# Nanobody replacements at an acidic face of an ArsR-type domain

An aspartate in a helix, with hydrophobic side chains close by, is the most distinctive residue of this site on the HTH arsR-type domain-containing protein from Geoglobus. The binder is a nanobody, and both chains are numbered sequentially rather than by an antibody scheme. All structures and binding effects are computed, not measured.

Target: MISPQELMVISQFESKELEIFKGILKTISKRGVPEILFCLKRGEKKFSQIMFETRLNPGVLGRHLKELKSLNMVDKEGDYYFLTDVGIGAIEILEDLKRLAALIEN

Starting nanobody: QVQLQESGGGLVQAGGSLRLSCAASGSLVSKNPMTWYRQAPGKQREWVATMYSTGFTSYASSVEGRFTLSRDNAKNTVYLQMNSLKPEDTAVYYCNLYRSKQRYWGQGTQVTVSS

Here is the predicted structure of the unmutated complex.
């Protein structure tokens, strides 16, 4: 039997988890963001390298990198951007979604 | 305090193998991304490979299929197994740990591959 106090704690974690889930999904679904993440999966890169590989204009790329950095999916040291553990986790989610999309097509 | 120590470098003939080690302080290896970089004289540093805390690994195209990351969490050590070595792999190899928005670097270990 779950006590009222245990039920309150579980509910709080589930609600907080849901907000985090929404934030992750909102970010990784934005046009251009998956391309940035997969670009950085292949190693750290400078802004110009990411722009070249993703074909994003500098304004869009800049805003996406700022958002990814604020969510700790990407970080920067000197001129180089790189994936964090959160960033690689986001890529794993995208790869699972790709698999799901293939199932829906059939 | 984060402390990193690389070892295992040396002189080897082309086609040979070496295993580099990077020992980290505390229990940091299992909890933080660990990266190998290399730098030859007069060149920019080059990303080689990263092991993320989950165990996921990623490799530069120049080393994929030849280099393999592994770790021993009990020894707080990450390893880079380098097979089929080429003269262009000659460099100082550095390990790096990413924690709390900061990257920490070891002092490096020299790898020299003779033809």
């Amino acid at each position: 039997m779950i006590s009222p106090q245990e039920l309150m704690v579980i509910s709080q974690f589930e609600s907080k988890e849901l907000e985090i889930f929404k934030g992750i999904l909102k970010t990784i679904s934005k046009r251009g963001v998956p391309e940035i993440l997969f670009c950085l999966k292949r190693g750290e890169k400078k802004f110009s390298q990411i722009m070249f590989e993703t074909r994003l204009n500098p304004g869009v790329l800049g805003r996406h990198l700022k958002e990814l950095k604020s969510l700790n999916m990407v970080d920067k040291e000197g001129d180089y951007y790189f994936l964090t553990d959160v960033g690689i986790g986001a890529i794993e989610i995208l790869e699972d979604l790709k698999r799901l999309a293939a199932l829906i097509e059939n | 305090q984060v402390q990193l120590q690389e070892s295992g470098g040396g002189l080897v003939q082309a086609g040979g193998s070496l295993r580099l080690s990077c020992a980290a302080s505390g229990s940091l290896v299992s909890k933080n991304p660990m990266t190998w970089y290399r730098q030859a004289p007069g060149k920019q540093r080059e990303w080689v490979a990263t092991m993320y805390s989950t165990g996921f690994t990623s490799y530069a195209s120049s080393v994929e299929g030849r280099f393999t990351l592994s770790r021993d969490n009990a020894k707080n050590t990450v390893y880079l197994q380098m097979n089929s070595l080429k003269p262009e792999d000659t460099a100082v190899y550095y390990c790096n740990l990413y924690r709390s928005k900061q990257r920490y670097w070891g002092q490096g270990t020299q790898v020299t591959v003779s033809s």

The aspartate, target D85, hydrogen-bonds to binder S53 in CDR2, while binder Y52 and F56 rest against target I88. In CDR3, binder Y98 hydrogen-bonds to target D75, and R103 joins framework R45 in salt bridges to target E44 and E77. Every replacement is in the binder, and each mutant is compared with the parent, the best design so far.

## The CDR2 and CDR3 contacts

Versus the parent, Y52V+F56I+R103K is probably a much weaker binder. The mutant cannot be placed reliably on the target, so its contacts are unknown. It gives up the rings that cover target I88 and the arginine that pairs with target E44 and E77; lysine keeps the charge but lacks the flat guanidinium group.

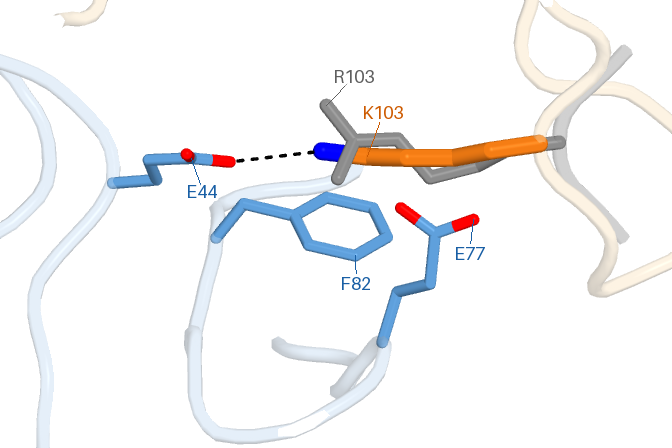
R103K beside target E44, E77 and F82, with the old side chain gray, the new one orange and target residues blue. Here and below, any dashes link polar atoms that lie close in one sampled model; the text goes by what most predictions agree on, which may be fewer bonds.

S53D+Y98E seems to hurt predicted binding badly, and no dependable binding mode emerges. In the parent, these positions hydrogen-bond to target D85 and D75, respectively. Each replacement would set a carboxylate against a carboxylate, making repulsion a plausible cause.

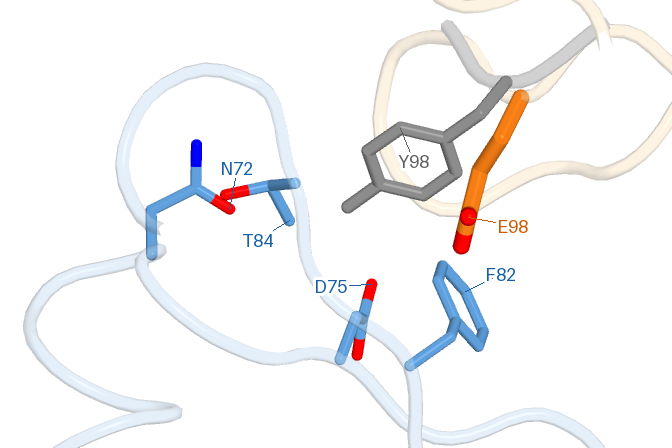
Y98E, overlaid on the parent's pose, with target N72, D75, F82 and T84.

The likely effect of N32H+P33Y+Y98F is that binding gets much weaker. The complex is too uncertain to interpret. Phenylalanine lacks the hydroxyl that Y98 offers target D75, and tyrosine adds bulk where P33 touches target D85; either could matter.

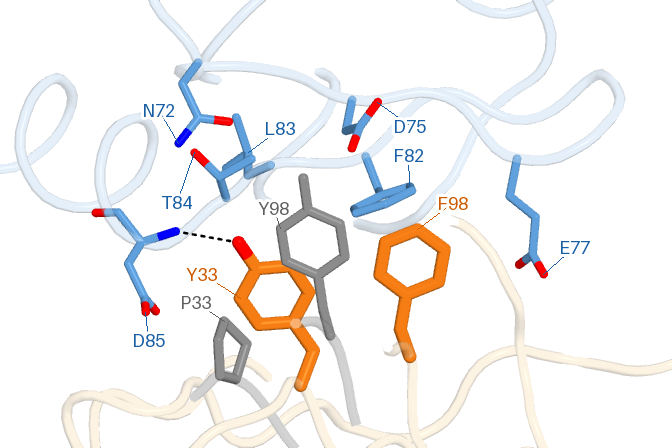
Y98F and P33Y with target D75, F82, T84 and D85.

The predicted outcome of Y52H+S53T+R103I is a loss of binding. Binder H52 still meets target L83 and I88 but not T84, and T53 keeps a hydrogen bond to target D85 while losing the backbone one. Binder I103 touches target E77 and F82 but cannot form salt bridges, and binder S58 lets go of the target K41 backbone. New framework contacts with target Y80 apparently do not compensate.

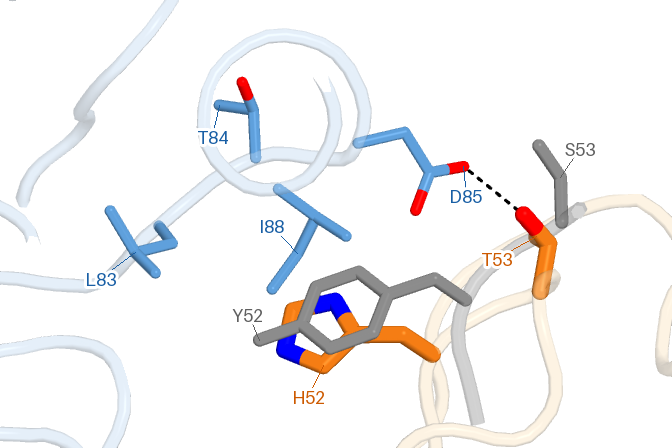
Y52H and S53T with target L83, T84, D85 and I88.

For N32S+Y98F+R103E, computed binding decreases sharply, with no trustworthy placement. Binder N32 only grazes target D85, so the other replacements are the likelier causes. Y98F removes the hydroxyl again, and R103E puts a negative charge where arginine pairs with target E44 and E77.

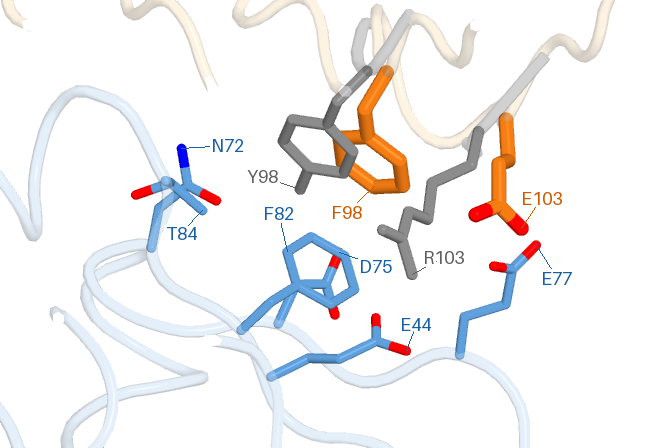
Y98F and R103E, overlaid on the parent's pose, with target E44, D75, E77 and F82.

## Around target D85

N32R+P33S+S53Y is probably about as good a binder as the parent, which is retained. Binder Y53 lies against target D85 and I88 without the serine's hydrogen bonds, but R32 forms a salt bridge to that aspartate and S33 hydrogen-bonds to it. CDR1 may thus take over the polar role of S53, although contacts elsewhere also change.

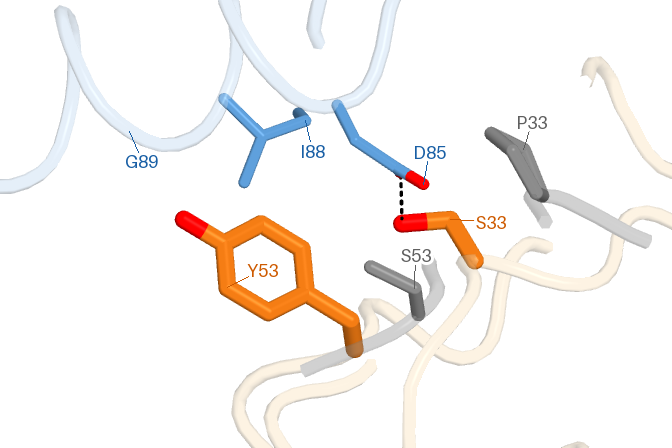
S53Y and P33S with target D85, I88 and G89.

N32V+S53F+K101R appears to weaken predicted binding greatly. Binder F53 touches target D85 without hydrogen bonding, and this time position 32 offers only a nonpolar valine. Binder R101 gains a hydrogen bond to the target K69 backbone and contact with target N72. The loss plausibly comes from leaving the aspartate without a polar partner.

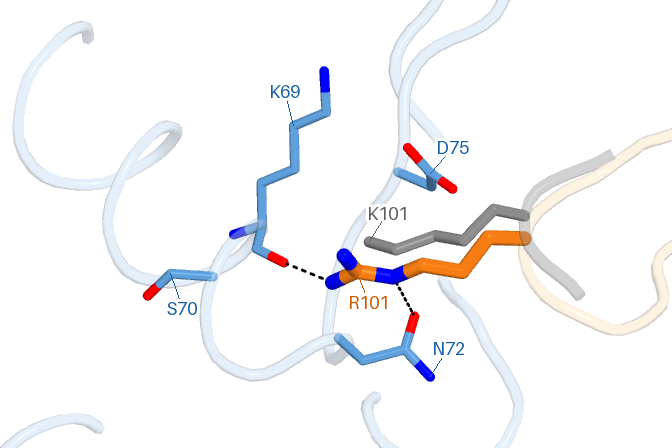
K101R with target K69, S70, N72 and D75.

With Y52L+S53R+Y98I, binding is expected to get much weaker, and the model finds no convincing complex. Arginine could in principle pair with target D85, but it is far larger than serine. The mutant also loses the tyrosines that cover target L83, I88 and F82, so the causes cannot be separated.

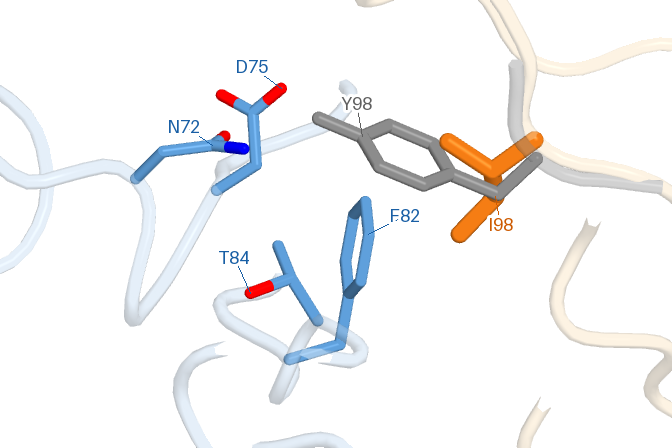
Y98I, overlaid on the parent's pose, with target N72, D75, F82 and T84.

P33Q+Y52N+F56I gives a large predicted loss of binding. Binder Q33 gains hydrogen bonds to the backbone of target L83 and D85, but N52 and I56 hardly reach the target, and binder S58 loses its bond to target K41. Neither new CDR2 side chain covers target I88, which suggests that added polar contacts cannot replace this hydrophobic one.

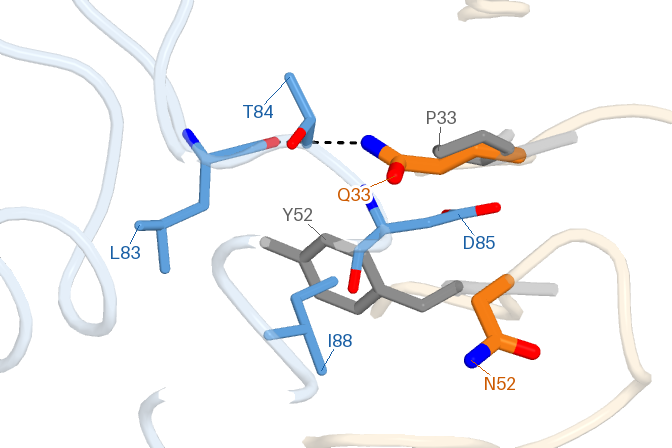
Y52N and P33Q with target L83, T84, D85 and I88.

## Target K41, I88 and the strand surface

For S58Q+K101H, computed binding is essentially unchanged, and the parent stays. Binder Q58 preserves the hydrogen bond to the target K41 backbone and also leans against that residue. Binder H101 hydrogen-bonds to target D75, which the lysine only skims. These extra contacts bring no evident benefit.

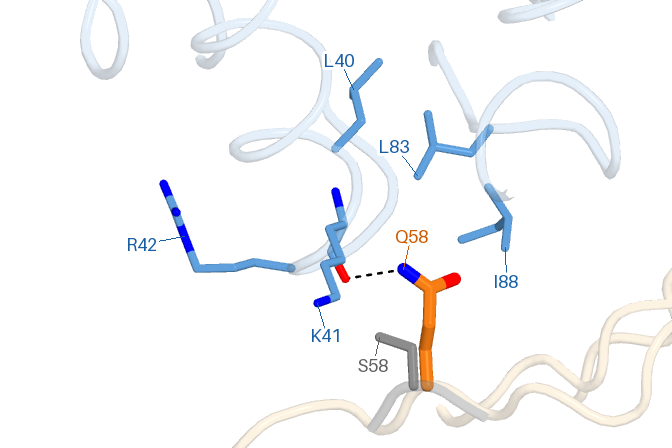
S58Q with target L40, K41, R42, L83 and I88.

Compared with the parent, N32R+R103I is likely a far weaker binder, and its position on the target is unresolved. N32R appears earlier in a neutral mutant, whereas R103I appears in a weaker one. Suspicion therefore falls on the loss of the salt bridges to target E44 and E77.

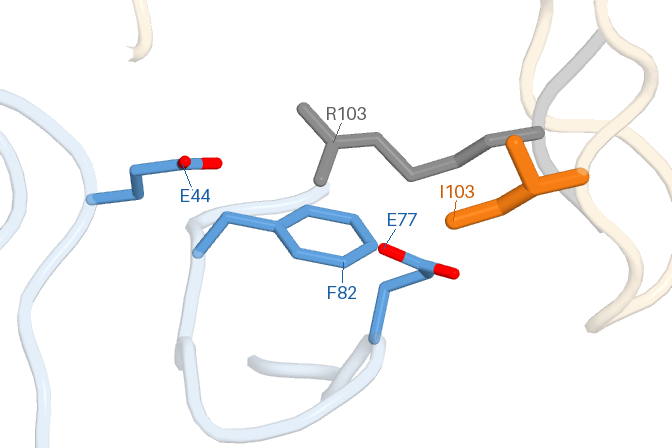
R103I with target E44, E77 and F82.

Y52V+S53N seems to hurt modelled binding. Binder V52 touches target D85 instead of L83, T84 and I88, and N53 makes no lasting contact. The nanobody shifts, and binder Y37 leaves target E44 while binder T50 meets target I88. The original pair at 52 and 53 appears to help hold the whole interface in register.

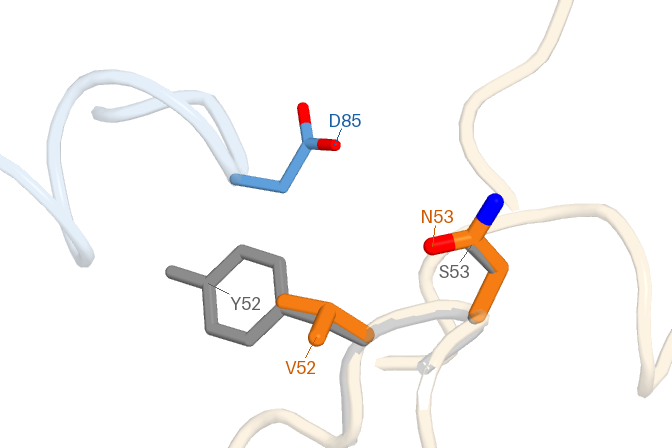
Y52V and S53N near target D85, with the parent overlaid on the mutant's pose.

Y52F+F56Y likely makes binding neither stronger nor weaker, and it is not carried forward. Binder F52 keeps the contacts with target L83, T84 and I88, implying that the ring matters here more than the hydroxyl. Binder Y56 stays against target K41 and I88 and adds a hydrogen bond to the lysine.

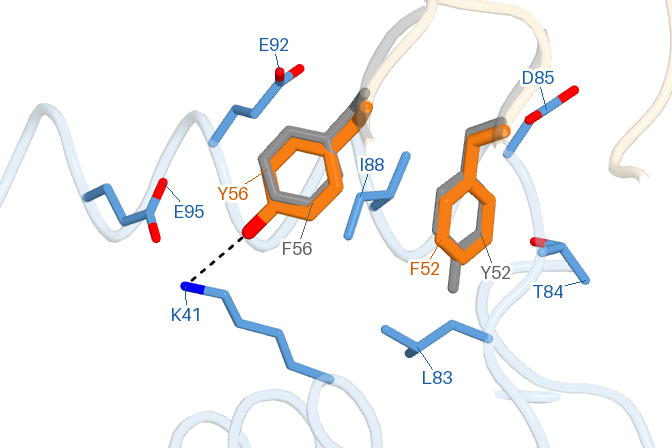
Y52F and F56Y with target K41, L83, T84, D85 and I88.

The computed outcome of S53G+Y98F is a large loss of binding. Binder G53 retains only the backbone hydrogen bond to target D85. Binder F98 still touches target D75 and F82 but loses the hydrogen bond to D75 and the contact with target T84. Each replacement removes a hydroxyl from an aspartate partner, which suggests that at least one of these hydroxyls is important.

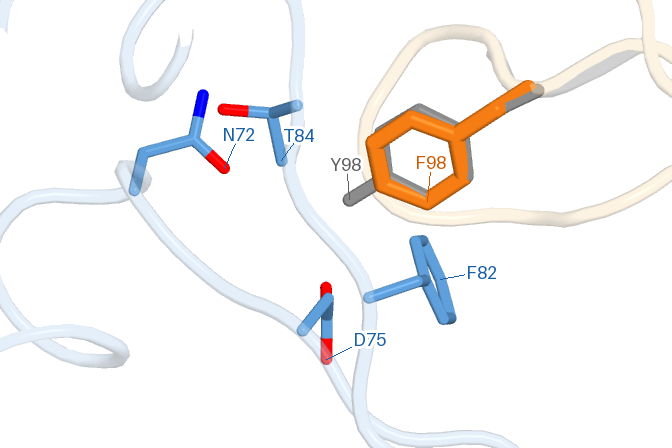
Y98F with target N72, D75, F82 and T84.

## The rims of the interface

For P33A+F56V+S58T, predicted binding increases, and this mutant becomes the parent. Binder A33 largely withdraws from target D85, V56 keeps target I88 but releases K41, and T58 rests against that lysine instead of bonding to its backbone. Binder Y52 now also touches target D85, and Y98 gains a hydrogen bond to target N72. The smaller side chains at 33 and 56 may let the tyrosines settle better, though no single replacement can be credited.

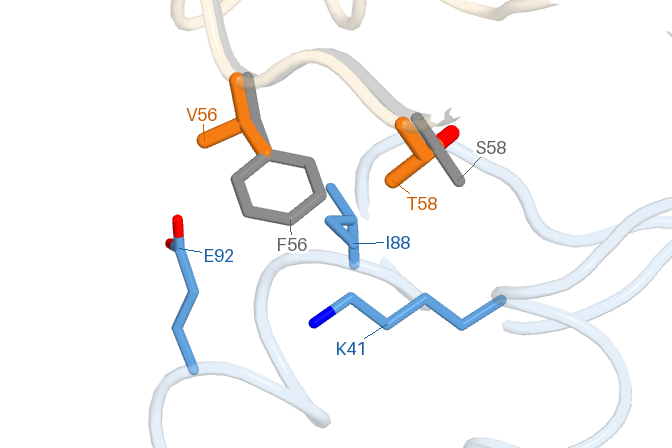
F56V and S58T with target K41, I88 and E92.

Versus this new parent, T58E+Y98L+K101Y is probably a much weaker binder. The nanobody adopts a different pose, in which E58 has no stable partner and L98 lies against target I88, without the tyrosine's hydrogen bonds to target N72 and D75. Binder Y101 exchanges the lysine's bond to target N72 for contact with target K41, L83, I88 and I91. The rearrangement is consistent with Y98 anchoring CDR3.

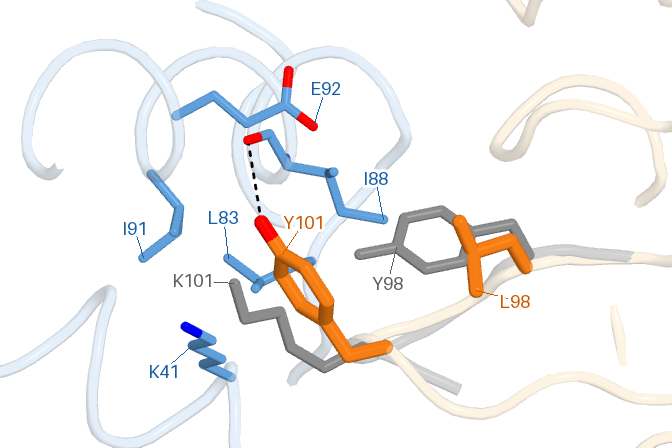
K101Y and Y98L with target K41, L83, I88 and I91, the parent overlaid on the mutant's pose.

M34V+S100D+K101R seems to help predicted binding, and all three replacements are kept. Binder R101 trades the lysine's hydrogen bond to target N72 for one to the target K69 backbone, while still lying against N72. It makes the same contacts in the much weaker N32V+S53F+K101R, so they do not ensure a gain. Positions 34 and 100 have no persistent target contact before or after, so contacts cannot explain any contribution from them.

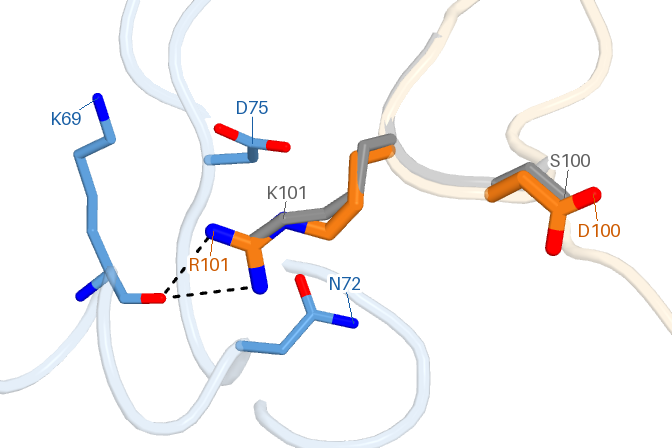
K101R and S100D with target K69, N72 and D75.

The likely effect of T54S+V56I is that binding gets stronger, and the mutant replaces the parent. Position 54 stays off the target, while the longer I56 keeps target I88 and extends to target E92, a plausible source of the gain. Isoleucine at 56 also occurs in two much weaker mutants, but both lack Y52, so its value may depend on that ring.

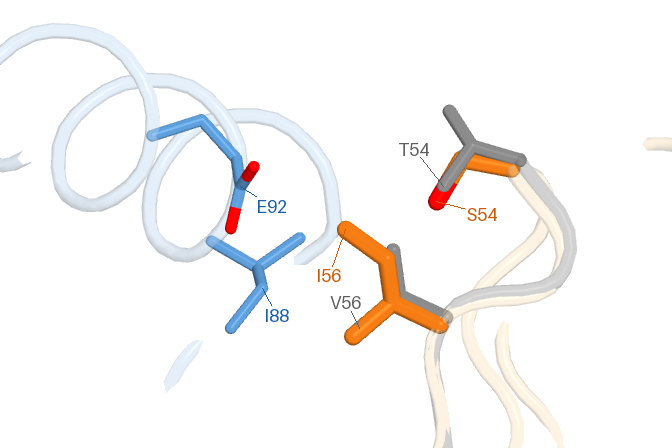
V56I and T54S with target I88 and E92.

## The interface as a whole

The best design is P33A+M34V+T54S+F56I+S58T+S100D+K101R. It is predicted to bind far better than the starting nanobody, with a confidently modelled interface.

Final nanobody: QVQLQESGGGLVQAGGSLRLSCAASGSLVSKNAVTWYRQAPGKQREWVATMYSSGITTYASSVEGRFTLSRDNAKNTVYLQMNSLKPEDTAVYYCNLYRDRQRYWGQGTQVTVSS

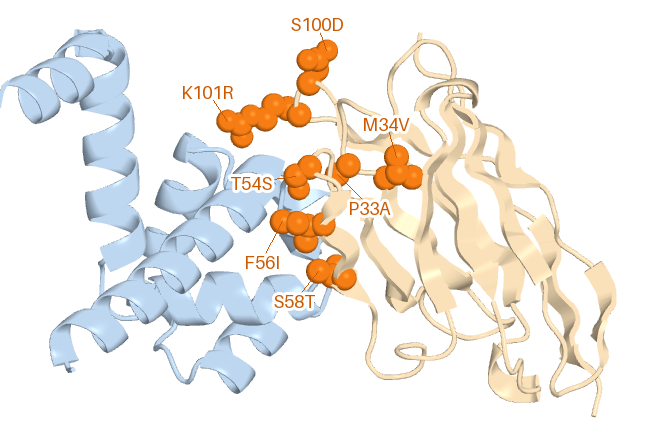
The final complex, with the target pale blue, the binder pale orange and side chains that differ from the start shown as orange spheres.

Every mutant combines replacements, so preferences at single positions are inferences. The predictions favor an aromatic ring at binder 52 over target L83, T84 and I88, and serine at 53 to hydrogen-bond with target D85. They favor tyrosine at 98, with its ring against target F82 and its hydroxyl available to target N72 and D75, and arginine at 103 for target E44 and E77. Framework Y37, R45, W47 and W105 support this end of the site but are never varied.

The rims appear more tolerant. There the predictions favor a small residue at binder 33, a branched aliphatic side chain at 56 against target I88, threonine at 58 beside target K41, and arginine at 101 reaching the target K69 backbone. They disfavor acidic side chains facing the target's carboxylates, loss of the ring at 52, any tested replacement of Y98 or R103, and removal of the S53 hydroxyl unless other polar groups engage target D85.